Scientist: The target is a bacterial cytoplasmic protein: MENYVSIVKVENNLSVCFYNSSEKVVAIANKMNEINEDAYMHGYNWEAFFNYYLPKYAPDVLEGMGSDPEAGMYVAYYTLSPETEARAEKLVQVITNLIENEELLYQIIENEGNNISWDN

The starting nanobody, numbered sequentially along its chain, is: QVQLVESGGGVVQPGRSLRLSCAASGFPFGKNRMGWYRQAPGKQRELVASISRAGLFINYADSVKGRFTISRDNSKNTMYLQMNSLKPEDTAVYYCATHRGGPGGEDVDDHWGQGTQVTVSS

Colleague: Every structure and every effect on binding here is a computational prediction, not a measurement.

Scientist: Is the binder substitution R53S bad news for binding?

Colleague: Yes, it's predicted to be bad news. Arg53 in CDR2 forms a salt bridge with target Glu47, hydrogen-bonds to Ser67, makes a backbone hydrogen bond with Asp68 and rests against Pro69. The variant has no reliable pose, but a short, neutral serine presumably cannot replace those interactions.

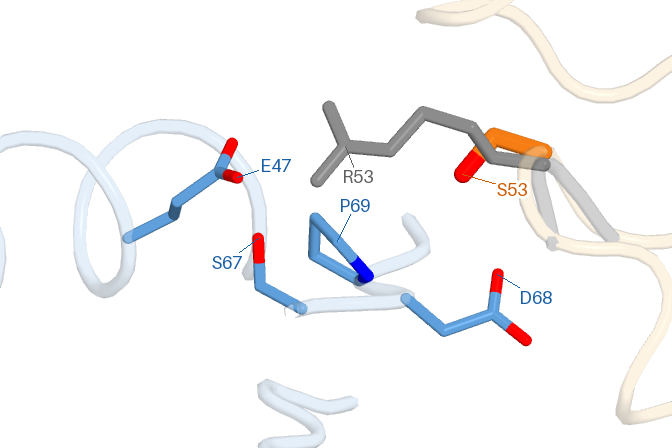
R53S is laid onto the earlier pose, with the old side chain gray, the new one orange, and target Glu47, Ser67, Asp68 and Pro69 blue. Only one of the repeated predictions is pictured each time, with dashes for its possible hydrogen bonds; the description keeps to bonds found in a majority of the models.

Scientist: Does R100V leave binding intact?

Colleague: No, it impairs predicted binding. Arg100 in CDR3 lies against target Tyr44 and holds Asp119 through a salt bridge and a hydrogen bond to its backbone. Valine lacks that charge and reach, which may be why no convincing pose emerges.

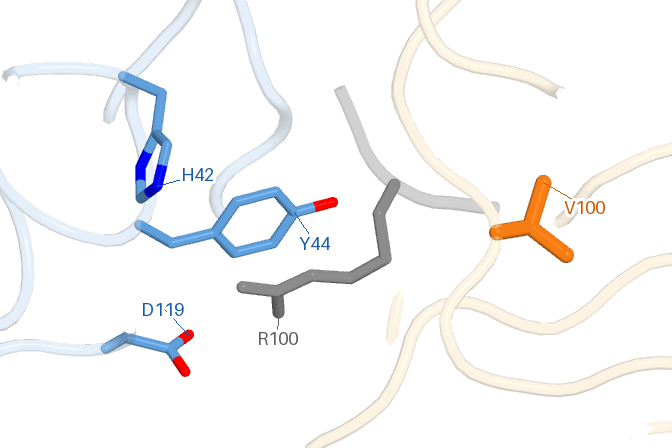
R100V is shown with target His42, Tyr44 and Asp119.

Scientist: After N32K, does the binder attach better?

Colleague: No, it's expected to attach less well. Asn32 in CDR1 has no steady contact with the target, and the lysine variant cannot be placed reliably, so the contacts don't explain the loss.

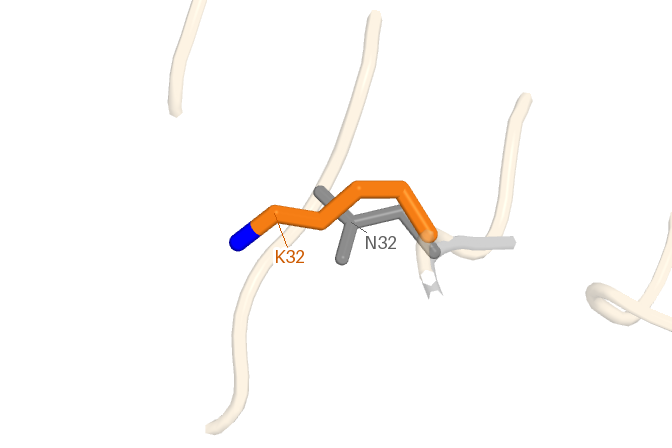
N32K is shown with no target residue close enough to draw.

Scientist: What's the verdict on L56K with P103L: help, hindrance or neither?

Colleague: A predicted hindrance, with an uncertain pose. Leu56 in CDR2 nestles against target Asp68 and Tyr77 and makes a backbone hydrogen bond with Asp68, while Pro103 in CDR3 meets target Tyr40 and His42. Either the added charge or the loss of proline's rigidity could be responsible.

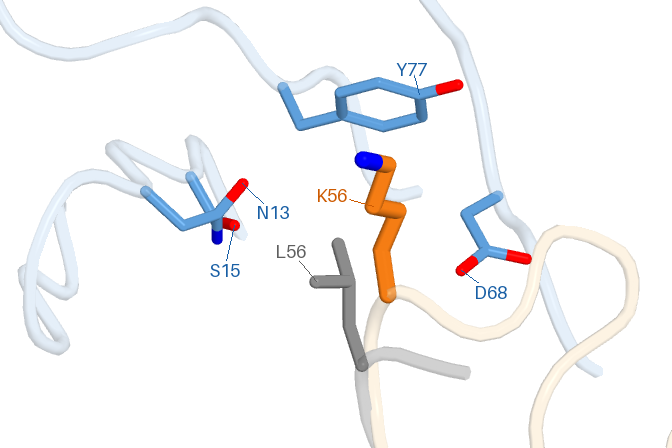
L56K is shown with target Asn13, Ser15, Asp68 and Tyr77.

Scientist: Tell me what G102Y does to affinity.

Colleague: It leaves predicted affinity about unchanged. Gly102 in CDR3 only grazes target Tyr40, His42 and Ala71. Tyrosine settles against His42, but binder Arg100 loses its hydrogen bond to the target's Asp119 backbone, perhaps cancelling the gain. The starting sequence remains the best design so far.

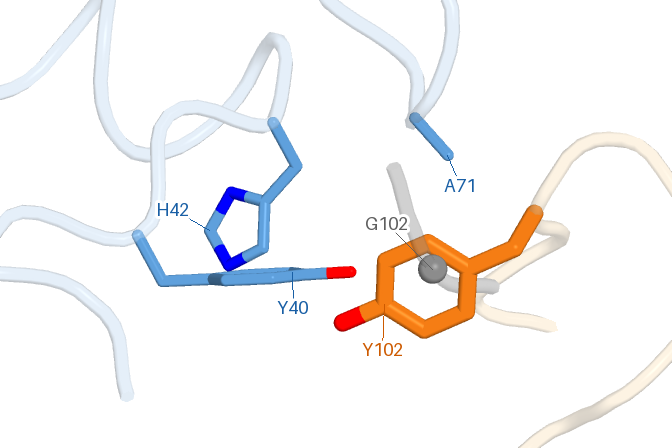
G102Y is shown near target Tyr40, His42 and Ala71, with the old binder laid onto the new pose.

Scientist: Frankly, is R33K with F57T bad news?

Colleague: No, good news: predicted binding rises sharply, and both substitutions carry forward. In CDR1, Lys33 keeps arginine's salt bridge to target Glu70, packs against that residue and adds a backbone hydrogen bond with target Tyr44. In CDR2, Thr57 merely brushes target Asp68, giving up phenylalanine's hydrophobic contacts with Cys17, Met73 and Val75, so that patch appears dispensable.

Elsewhere, binder Pro103 gains a backbone hydrogen bond with target Asn20, while binder Arg53 releases Ser67 and Leu56 releases Asp68. This variant alone cannot divide the credit.

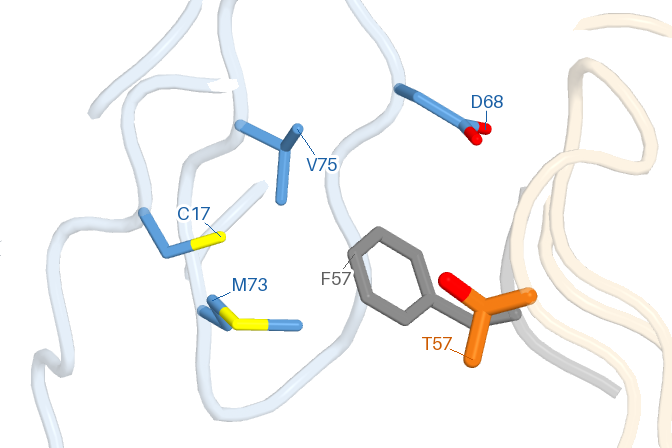
F57T is shown with target Cys17, Asp68, Met73 and Val75.

Scientist: Is K33R with G102D bad news for that design?

Colleague: Yes, very bad news in the prediction. Binder Arg33 keeps target Glu70 but loses the backbone bond with Tyr44, while the new Asp102 touches and hydrogen-bonds to target His42. The pose shifts: binder Leu56 regains Asp68, Arg100 bonds to His42 and Pro103 loses Asn20. New contacts evidently don't guarantee a better interface.

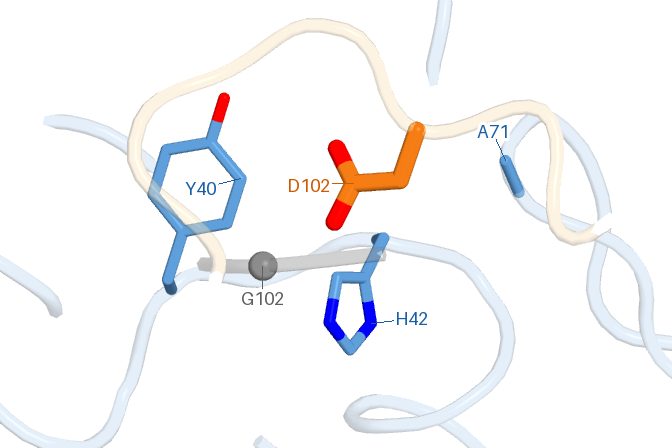
G102D is shown near target Tyr40, His42 and Ala71, with the old binder laid onto the new pose.

Scientist: Does S52T leave binding intact?

Colleague: Yes, and it improves predicted binding, so it joins the best design so far. Thr52 in CDR2 keeps serine's hydrogen bond to target Asp68 and also leans on Glu70. Its extra methyl group plausibly seats the loop more snugly: binder Arg53 recovers Ser67 and Leu56 recovers Asp68, although Pro103 loses its bond with target Asn20.

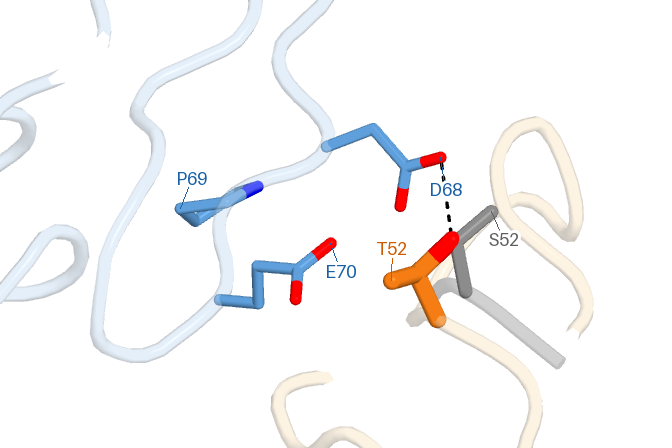
S52T is shown with target Asp68, Pro69 and Glu70.

Scientist: With K33Y and P103N, does the binder attach better?

Colleague: No, it's predicted to attach far less well, and no dependable pose emerges. Tyrosine cannot form Lys33's salt bridge to target Glu70, and polar asparagine may suit target Tyr40 and Met41 less than the proline ring resting there. Either could account for the loss.

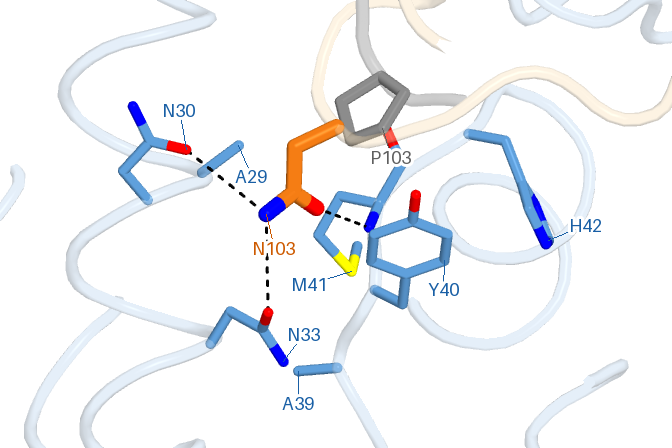
P103N is shown with nearby target residues including Tyr40, Met41 and His42.

Scientist: And R100W with P103I: help, hindrance or neither?

Colleague: A large hindrance, as modelled. Binder Trp100 lies against target Asp119 but loses arginine's salt bridge, hydrogen bond and Tyr44 contact. Binder Ile103 keeps target Tyr40 and Met41 and adds Val26. Hydrophobic bulk may be a poor trade for the polar bonds, though the two substitutions aren't separated.

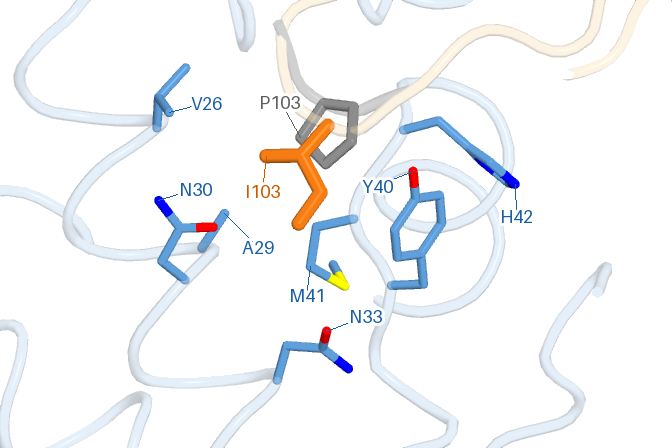
P103I is shown with nearby target residues including Val26, Tyr40 and Met41.

Scientist: What do N32V and R53H together do to affinity?

Colleague: They lower predicted affinity greatly and leave the pose unresolved. Binder Asn32 only skims target Tyr44, whereas Arg53 engages Glu47 and the target loop from Ser67 to Pro69. Histidine, like serine, is shorter than arginine and usually neutral, which suggests a cause, but valine may contribute too.

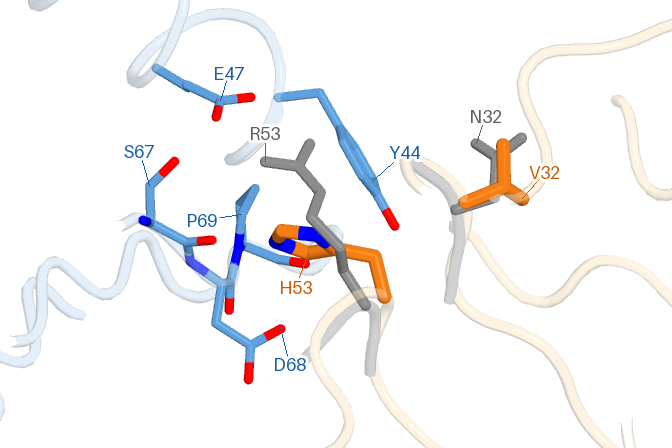
R53H and N32V are laid onto the earlier pose beside target Tyr44, Glu47, Ser67, Asp68 and Pro69.

Scientist: Does K33R by itself leave binding intact?

Colleague: No, it severely impairs predicted binding. Arginine makes the same kinds of contact with target Tyr44 and Glu70 as lysine, so the contacts don't explain why this design prefers lysine. It also means the earlier loss with K33R and G102D can't be pinned on the aspartate.

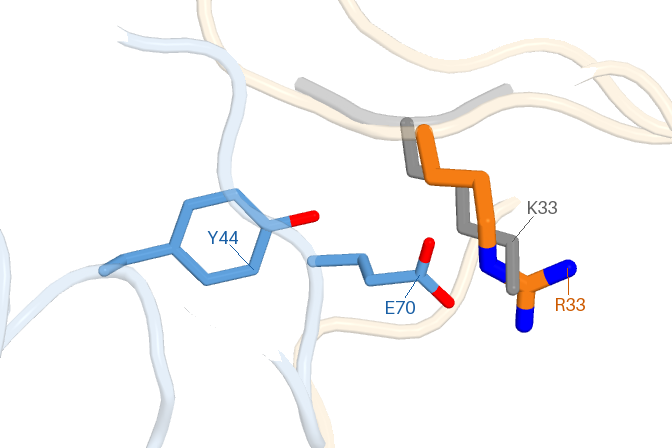
K33R is shown with target Tyr44 and Glu70.

Scientist: Plainly, is R100L with G104R bad news?

Colleague: Yes, predicted binding suffers. Binder Leu100 loses the hold on target Asp119 and scarcely reaches His42 and Tyr44. Also in CDR3, Arg104 rests on target Val26, which glycine only grazed. The loss fits the other replacements of Arg100, though G104R's share is unknown.

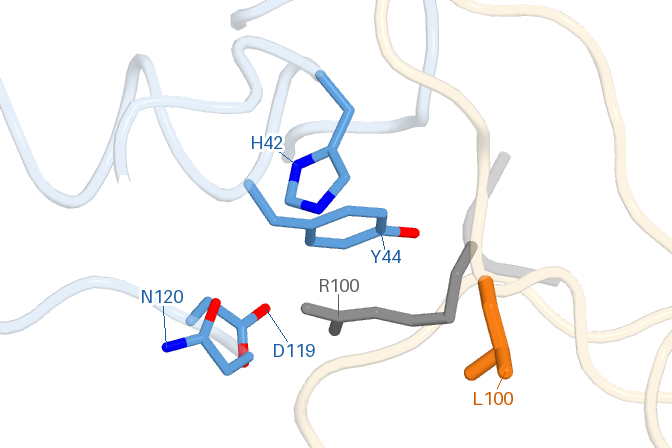
R100L is shown with target His42, Tyr44, Asp119 and Asn120.

Scientist: Is K33R with D109P bad news for binding?

Colleague: No, it's predicted to be good news, and both carry forward. Binder Arg33 keeps only the salt bridge to target Glu70, and CDR3 position 109 has no steady target contact before or after. Yet the loop's contacts change: binder Arg100 lets go of target Tyr44 and Asp119, Gly104 gains a backbone hydrogen bond with Tyr40, and Asp107 hydrogen-bonds to Tyr44. Binder Arg53 also gains packing against target Asp68.

Since K33R alone is strongly unfavorable, the credit goes to D109P in this pairing. Proline may work indirectly, by restricting the loop's shape or removing a negative charge.

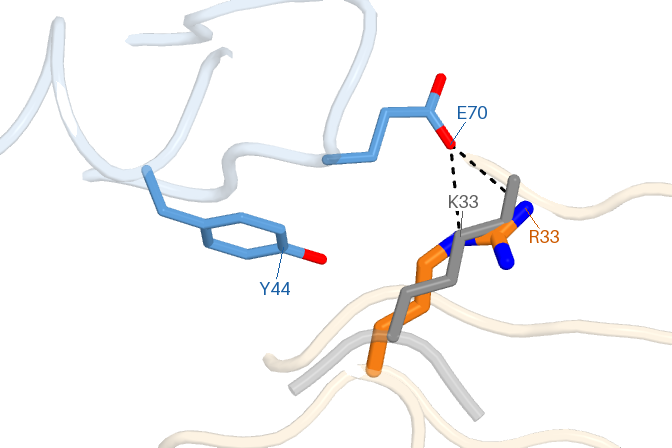
K33R is shown in this variant beside target Tyr44 and Glu70.

Scientist: After G101L, does the binder attach better?

Colleague: No, it's expected to attach far less well. Gly101 in CDR3 lightly touches target His42, Tyr44 and Ala71, while leucine presses against His42, Tyr44 and Asp119. Binder Arg33 trades its Glu70 salt bridge for contacts with Tyr44, and Thr52 loses Glu70 too. Binder Arg53 gains a bond to the Ser67 backbone but stops packing against Asp68. The added bulk seems to disturb the grip on the target's acidic loop.

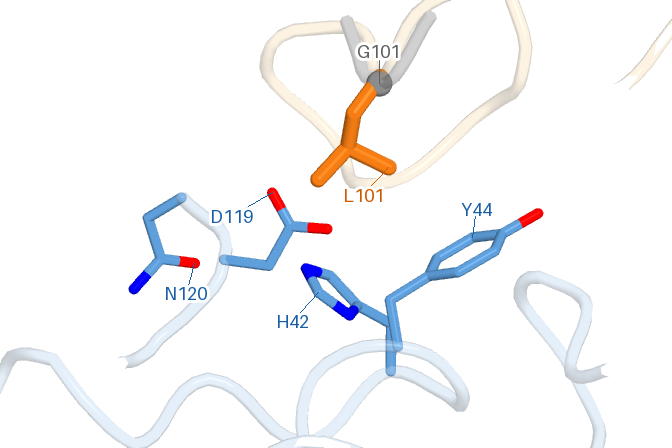
G101L is shown near target His42, Tyr44, Asp119 and Asn120, with the old binder laid onto the new pose.

Scientist: Which design is best overall?

Colleague: The one carrying S52T, F57T and D109P. It is predicted to bind far better than the start, with a confidently modelled interface: QVQLVESGGGVVQPGRSLRLSCAASGFPFGKNRMGWYRQAPGKQRELVASITRAGLTINYADSVKGRFTISRDNSKNTMYLQMNSLKPEDTAVYYCATHRGGPGGEDVPDHWGQGTQVTVSS

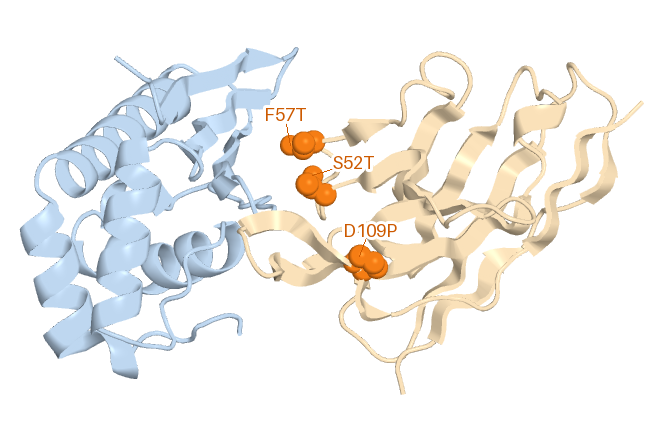
The whole final complex shows the target in pale blue and the binder in pale orange, with side chains that differ from the start as orange spheres.

Scientist: So what does this target want from a binder?

Colleague: The predictions favor a firm hold on its acidic loop around Asp68 and Glu70. On the binder, that means a long, positive arginine at 53 that also reaches target Glu47, and a small hydroxyl side chain at 52, preferably threonine. Position 33 supplies a positive charge for Glu70: lysine is preferred alongside binder Asp109, while arginine works with Pro109. Nonpolar Ala54 and Leu56 cover target Asp68 and Tyr77, and position 57 needn't be aromatic.

In CDR3, they favor proline at 109, with Gly104 and Asp107 bonding to target Tyr40 and Tyr44. They disfavor shortening Arg53, putting lysine at 32, replacing Arg100 with a hydrophobic residue while it pairs with target Asp119, and adding bulk at 101 at the expense of the Glu70 salt bridge.